Q: The target is a PepSY domain-containing protein from Psychromonas, and the binder is a 91-residue minibinder. The two sequences come first.
Target: MKFIKRIAISSALVLTSFTAAADNDGLSELALKRANFSIEEAVEKVTDSFPGKITELKLDDYNHQAVFEIEVINEKEGIEHKLKFSTADGKLLKDERESLSIASFSKLDDKDRVMLSQLDTSKFDLQASINKIQKDYGSSVVELELENKKGITFYEVELLNDNELIIDVVSGEIIPIKRNYHGS
Starting binder: SELMREFRRSEDFRELKENAERPYDPHELFREFVLILMGLRYEAPERGVRISEETMRRMLRLKDEGVRDPESFKRELKEFLIELEEEEDED

Co-folded model of the target and the binder:
């Protein structure tokens, strides 16, 4: 049973696009306007300082501050990092570490391994893709998540202006899925 | 090809066709199509087969239309899936 048979397309991924940050677009917009630490800088800092693969990025609230929450899987060390960076100054406020194994069993299933393997063999550049998306759409990324559905690995991206996109990690192609016609 | 035959018999094909025919969010339908297209493009080389140049061209044109106008895409997808089903194995 491979692959295409299990693309069970539900609204679940679309519904999860409405996180706490997305539920309050006015506060998200204000936080980003006040930011002195950009998503581009956050991704660069994480890439430089935390070996591994970014699996999630979102604008969130932590201790009454706007933060970029970034999740990184480091397969070599067997660790997942859940990082929170202040959007105001880029200070690392939290590094929550979890082991990728429990009693010698990996927490990563076969789908996770396929997903991470495809990132290893790709010439895909996540930072460049984020920068291009923000430039082309005139809007900030507020959520990004690595997904695997039936062997297809992609990043799902949500913008502040409610546009949604897919980045195919194999080809690097950026595909708009939902366009907001509101802004010309 | 054998891949396209399997696709036409798949639940993915059936669901995509059903959603193209009923009231269904065109953006969600386009997302479904894009994922299926990515899967077919990935699976073909893994099996050592090719999707015909014409079929691939039609699917890529549908992808471009879905980017431009999801409502028009939904209508065109419905027609494409009907035609694909009718073409059978004569390719």
């Amino acid at each position: 049973m491979k692959f295409i048979k299990r693309i069970a397309i539900s609204s679940a991924l679309v519904l999860t696009s409405f996180t706490a940050a997305a539920d309050n677009d006015g506060l998200s917009e204000l936080a980003l306007k006040r930011a002195n630490f950009s998503i581009e800088e956050a991704v660069e800092k994480v890439t430089d300082s935390f070996p591994g693969k970014i699996t999630e990025l979102k604008l969130d609230d932590y201790n009454h501050q706007a933060v970029f929450e970034i999740e990184v899987i480091n397969e070599k060390e067997g660790i997942e990092h859940k990082l929170k960076f202040s959007t105001a100054d880029g200070k690392l406020l939290k590094d929550e570490r979890e082991s990728l194994s429990i009693a010698s069993f990996s927490k990563l299933d076969d789908k996770d391994r396929v997903m991470l393997s495809q990132l290893d063999t790709s010439k895909f550049d996540l930072q460049a893709s984020i920068n291009k998306i923000q430039k082309d759409y005139g809007s900030s990324v507020v959520e990004l998540e690595l997904e695997n559905k039936k062997g297809i690995t992609f990043y799902e991206v949500e913008l502040l202006n409610d546009n949604e996109l897919i980045i195919d990690v194999v080809s690097g192609e950026i595909i708009p899925i939902k366009r907001n016609y509101h802004g010309s | 090809s054998e891949l396209m035959r399997e696709f036409r018999r798949s639940e993915d094909f059936r669901e995509l066709k059903e959603n193209a025919e009923r009231p269904y969010d065109p953006h969600e339908l386009f997302r479904e199509f894009v994922l299926i297209l990515m899967g077919l493009r990935y699976e073909a080389p893994e099996r050592g087969v090719r999707i015909s140049e014409e079929t691939m061209r039609r699917m890529l044109r549908l992808k471009d239309e879905g980017v431009r106008d999801p409502e028009s895409f939904k209508r065109e997808l419905k027609e494409f899936l009907i035609e694909l089903e009718e073409e059978e194995d004569e390719d």
Where do they meet?

A: Mostly along the binder's helix 3, which lies against target strands carrying Ile152, Phe154, Glu156, Ile175 and Ile177. Phe30, Val34, Leu35 and Met38 supply apolar contacts, while Arg31 forms a salt bridge with target Glu156. On helix 4, Lys63 pairs with target Glu173 and Val67 touches target Pro176. All of this, and every effect discussed below, comes from a structure prediction model's scoring of the interface; no experiment has confirmed it.

Q: Take D12L with R31F. Asp12, on helix 2, has no steady target contact, whereas Arg31 sits mid-interface, near target Lys149 as well as Glu156. What does the double mutant do?

A: It is predicted to be neutral, so the starting design remains the parent. Leu12 reaches target Phe3, and Phe31 touches Phe154, Ile166 and Ile177 but gives up the salt bridge with Glu156. New apolar contact probably offsets the lost charge pairing, though the pose also shifts and the two substitutions are not separated.

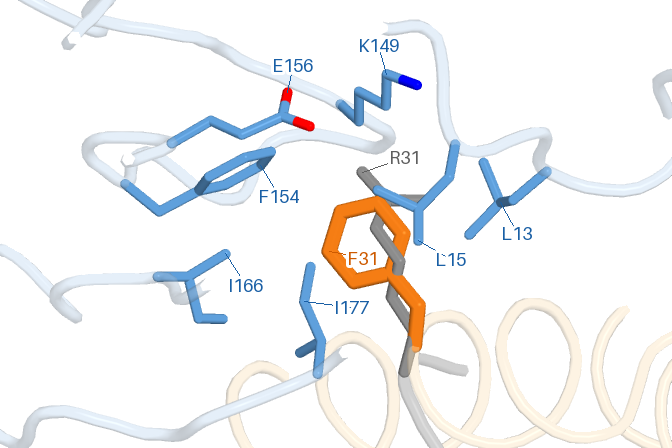
R31F, with the old side chain in gray, the new one in orange and target residues in blue, including Lys149, Phe154, Glu156 and Ile177. Each close-up shows one of several predicted models, with close polar atoms joined by dashes; the text follows the consensus of the predictions, so the two can differ.

Q: Next, Y24V and G39A. Tyr24 is in a loop without steady target contact; Gly39, on helix 3, only grazes target Ile152.

A: This mutant is predicted to be beneficial and becomes the parent. Ala39 now makes a firm contact with Ile152, plausibly because its methyl group adds a little apolar surface. Val24 still has no steady contact. The pose shifts too, bringing binder Phe7 to target Phe3, Leu35 to Lys149 and Ile36 to Lys150. The gain belongs to the pair, not to either substitution alone.

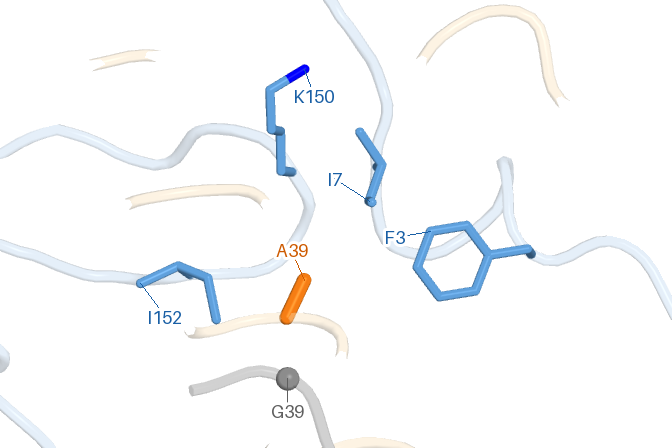
G39A on helix 3, drawn with target residues Phe3, Ile7, Lys150 and Ile152.

Q: In this parent, Arg31 bridges both Glu156 and Glu164 of the target and lies on Ile177. What about R31K?

A: Binding is predicted to strengthen, and Lys31 is carried forward. Lysine keeps the positive charge, the salt bridge with Glu156 and the contact with Ile177. It loses the bridge to Glu164 and sits close to target Lys149, a like charge. On contacts alone this looks like a small loss, so they don't explain the improvement.

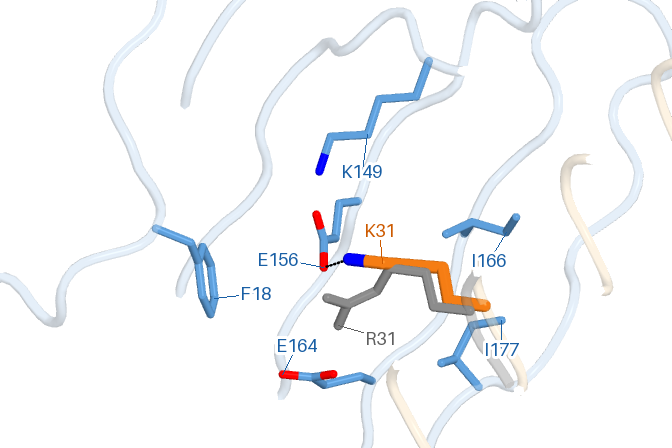
R31K, drawn with target residues including Lys149, Glu156, Glu164 and Ile177.

Q: Now L3R and L40A, on helices 1 and 3. Neither leucine has a steady target contact.

A: The pair is predicted to be deleterious, and the parent stands. Arg3 and Ala40 don't touch the target steadily either, but the pose shifts. Binder Lys63 loses its salt bridge with Glu173 and its contact with Ile175; Arg41 picks up a bridge to Glu173 instead. Losing Lys63's contacts may contribute, but nothing shows which substitution is responsible.

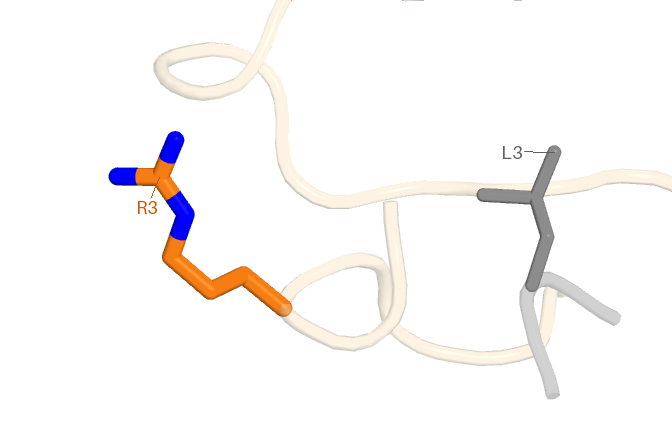
L3R, with the old binder laid onto the new pose; no target residue is close enough to be drawn.

Q: His27, near the start of helix 3, rests on target Lys178. How does H27Y fare?

A: It is predicted to be damaging, so His27 stays. Tyr27 still rests on Lys178, and no other contact changes. The larger aromatic ring may fit less well here, but the contacts themselves don't account for the loss.

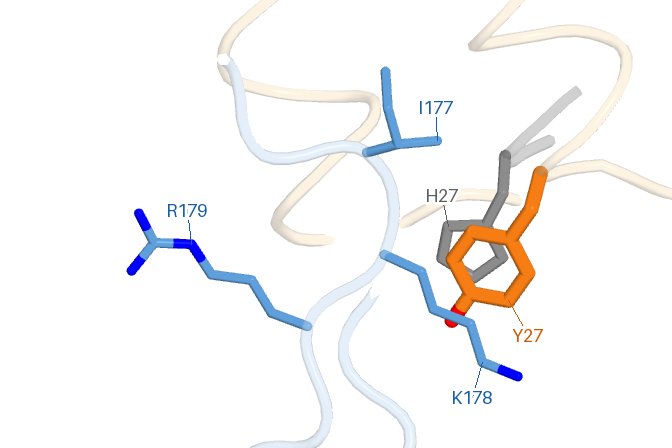
H27Y, drawn with target residues Ile177, Lys178 and Arg179.

Q: E53R reverses a charge on helix 4, at a position with no steady target contact.

A: The substitution is predicted to be tolerated, without a gain, and the parent is unchanged. Arg53 doesn't reach the target either, which fits the lack of effect.

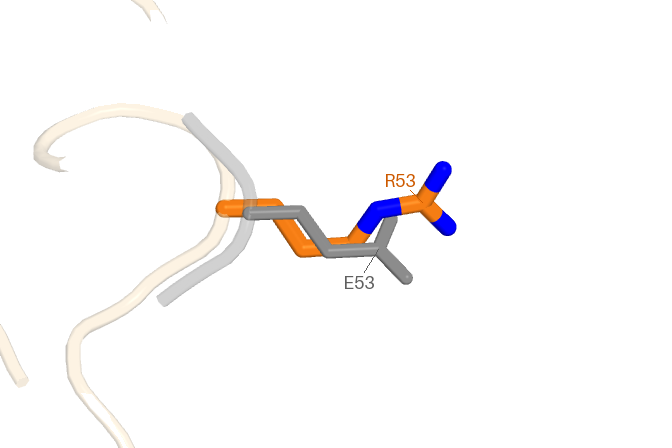
E53R on helix 4, where no target residue is close enough to be drawn.

Q: Suppose E53R is joined by E32D. Glu32, on helix 3, forms a salt bridge with target Lys150.

A: The double mutant is predicted to be neutral and is not adopted. Asp32 pairs with neighboring Lys149 instead, and binder Leu35 also touches that lysine. The shorter acid keeps its negative charge, so one lysine partner probably substitutes for the other.

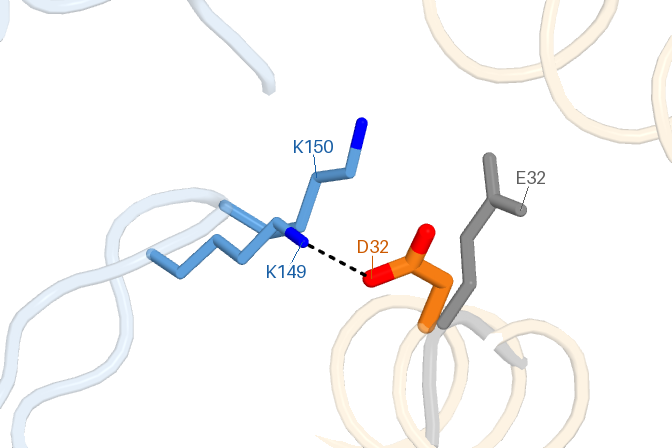
E32D, drawn with target residues Lys149 and Lys150.

Q: H27Y can also be paired with E65I, which puts an apolar side chain on helix 4, away from any steady target contact.

A: Binding is predicted to weaken, and the parent stays. Tyr27 keeps its contact with Lys178, and Ile65 makes none. Binder Val67 gains Ile177 and Lys178, but Glu15 and Glu32 both lose their salt bridges with target Lys150. Those lost charge pairs may matter, yet H27Y is already deleterious alone, so E65I can't be blamed.

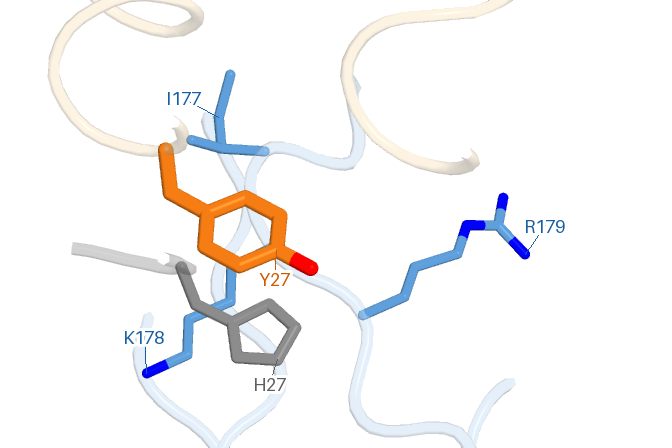
H27Y in the mutant that also carries E65I, drawn with target residues Ile177, Lys178 and Arg179.

Q: Back to position 39, where Ala39 now touches target Ile152. What does the larger A39I do?

A: It is predicted to be deleterious, and Ala39 is retained. Ile39 touches Lys150 as well as Ile152, Leu35 moves from Lys150 to Lys149, and the backbone of binder Arg68 gains a hydrogen bond to target Tyr181. More contact doesn't help here; the likely problem is the extra bulk.

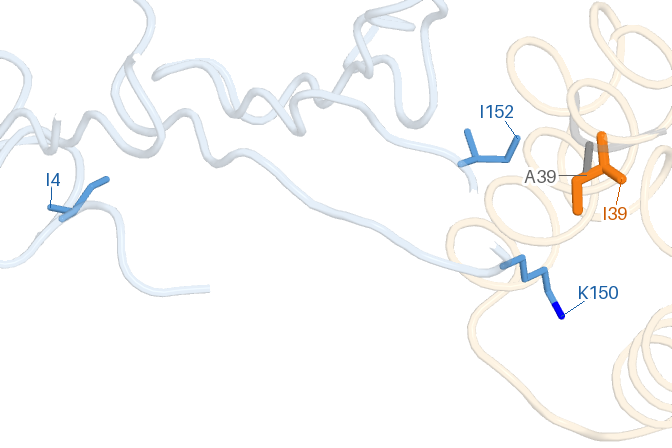
A39I, drawn with target residues Ile4, Lys150 and Ile152.

Q: E32D and E90G together? Glu90 is in a loop near the binder's C-terminus, with no steady target contact.

A: Predicted to be tolerated, this mutant offers no reason to replace the parent. Asp32 again bridges Lys149, this time also touching Lys150, while Gly90 stays out of contact. Preserving the acid at position 32 probably keeps the local charge pairing adequate.

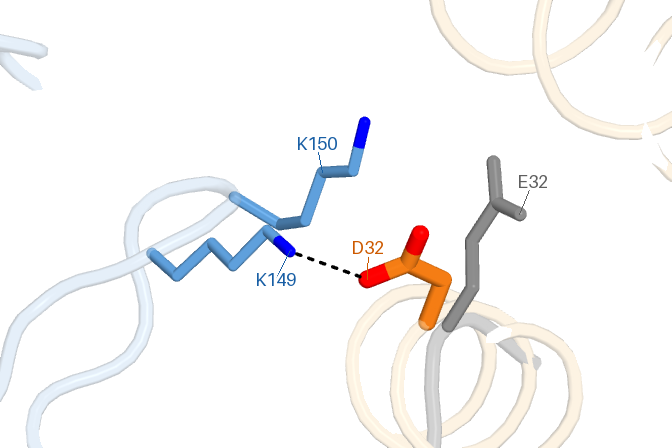
E32D in the mutant that also carries E90G, drawn with target residues Lys149 and Lys150.

Q: V24Y restores the original loop tyrosine, here alongside E32D.

A: The mutant is predicted to be strongly damaging, and Val24 and Glu32 both remain. Asp32 bridges Lys149 as before, and binder Lys31 gains a salt bridge with target Glu147, but Lys63 loses its contact with Ile175. Since E32D sits in two tolerated mutants, suspicion falls on V24Y. Tyr24 itself has no steady target contact, so the contacts don't say why.

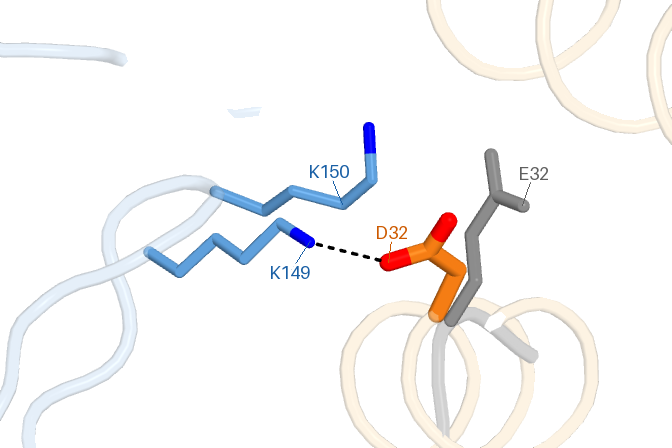
E32D in the mutant that also carries V24Y, drawn with target residues Lys149 and Lys150.

Q: And E32D by itself?

A: It is predicted to be neutral, leaving Glu32 in the parent. The salt bridge passes from Lys150 to Lys149, and Leu35 gains contact with Lys149. This isolates the effect: in the preceding mutant, the heavy loss depends on V24Y, not on E32D alone.

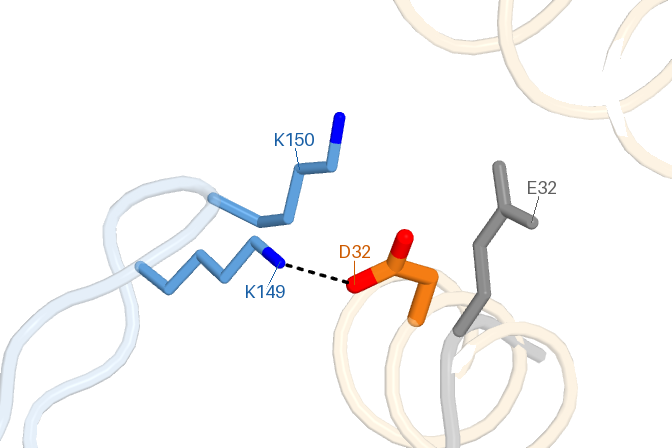
E32D as a single substitution, drawn with target residues Lys149 and Lys150.

Q: Val34, in the middle of helix 3, touches target Ile175 and Ile177. What follows from trimming it with V34A?

A: Little changes: the mutant is predicted to be tolerated, and Val34 stays. Ala34 only grazes Ile175, and Val67 loses Arg179, but binder Phe30 gains Ile175. That new apolar contact may compensate for the smaller side chain.

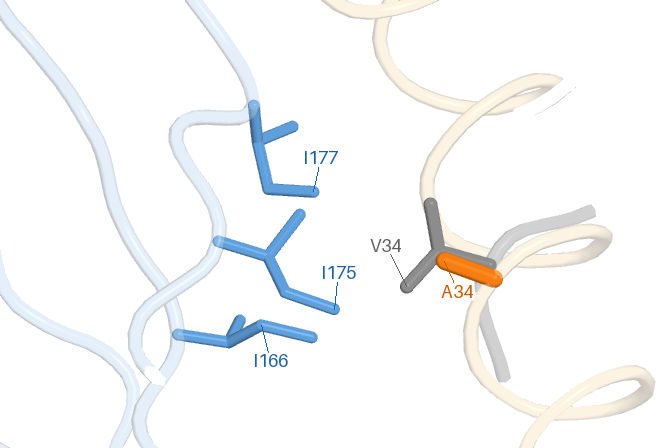
V34A, drawn with target residues Ile166, Ile175 and Ile177.

Q: D12K with E32L changes two acids. In the current parent, Asp12 and Glu32 both form salt bridges with target Lys150.

A: Binding is predicted to weaken greatly, so both acids are kept. Lys12 has no steady contact, and Leu32 only grazes Lys150. The pose shifts, with Leu35 losing Lys150 and Ile152, and Tyr42 losing Ile152. Removing two negative charges beside a lysine is a likely cause, although the mutant doesn't divide the blame between them.

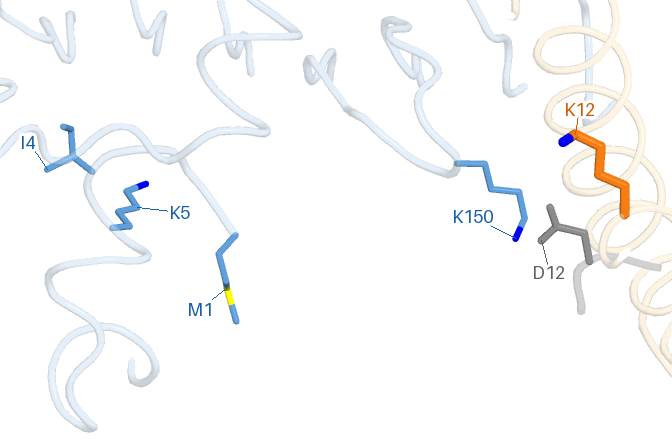
D12K, drawn with target residues Met1, Ile4, Lys5 and Lys150.

Q: On helix 4, Arg68 just grazes target Tyr181. Does R68K matter?

A: Not by this prediction, which is neutral; Arg68 remains. Lys68 grazes Tyr181 in the same way, and Val67 gains Lys178. Both side chains are positively charged, and neither is strongly engaged, consistent with the small effect.

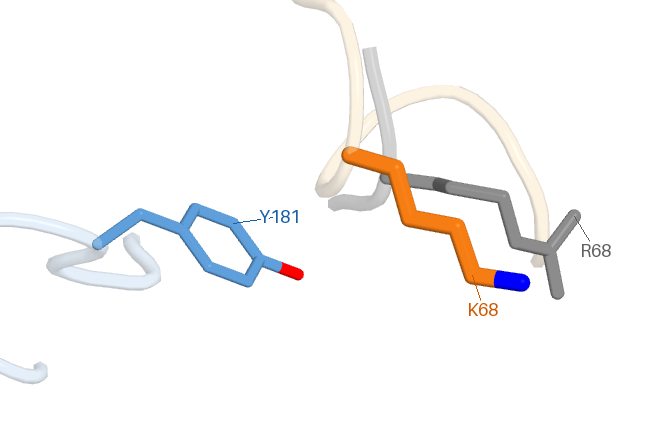
R68K on helix 4, drawn with target residue Tyr181.

Q: Finally, H27Y combined with V34A?

A: This pair is predicted to be severely deleterious, and the parent holds. Tyr27 touches Tyr181 as well as Lys178, but Ala34 only grazes Ile175, and Lys63 loses its contact with that same isoleucine. V34A alone is tolerated and H27Y alone is damaging, so the combination fares worse than either. Reduced apolar contact around Ile175 may be part of the reason.

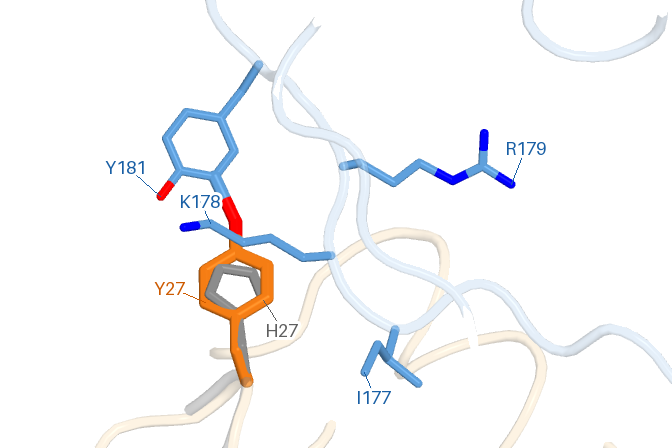
H27Y in the mutant that also carries V34A, drawn with target residues Ile177, Lys178, Arg179 and Tyr181.

Q: Which design stands at the end?

A: The one carrying Y24V, G39A and R31K, predicted to be a large improvement over the start.
Final binder: SELMREFRRSEDFRELKENAERPVDPHELFKEFVLILMALRYEAPERGVRISEETMRRMLRLKDEGVRDPESFKRELKEFLIELEEEEDED

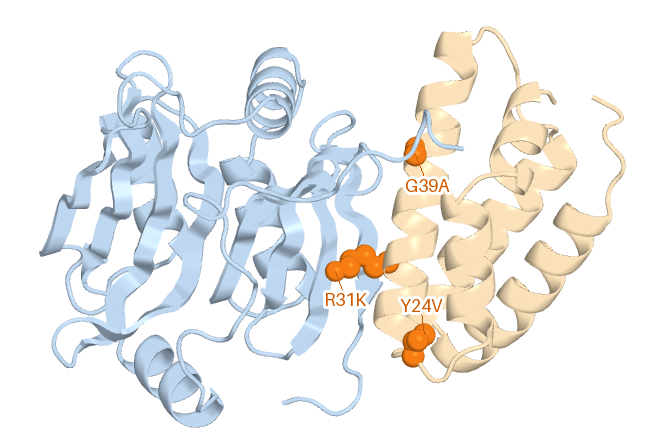
The whole final complex, with the target in pale blue, the binder in pale orange and the side chains that differ from the start as orange spheres.

Q: What, then, does this target want from a binder?

A: The predictions favor an apolar stripe on helix 3, with charges around it. Phe30, Val34, Leu35 and Met38 cover target Ile152, Phe154, Ile175 and Ile177; of these only Val34 is tested, and alanine is tolerated there unless His27 is also changed. Position 39 favors a small side chain: alanine accompanies a gain, while isoleucine is deleterious.

Around that stripe, charge should complement the target. Acids at 12, 15 and 32 suit Lys149 and Lys150. Aspartate serves as well as glutamate at 32, but losing the acids at 12 and 32 together is strongly damaging. Lysine is favored at 31, facing Glu156, and Lys63 faces Glu173, though no substitution tests Lys63 directly.

Two cautions rest on outcomes more than on contacts: keep His27 rather than tyrosine, and avoid returning tyrosine to position 24. Positions 53 and 68 accept the changes tried, so they offer freedom but no evident gain.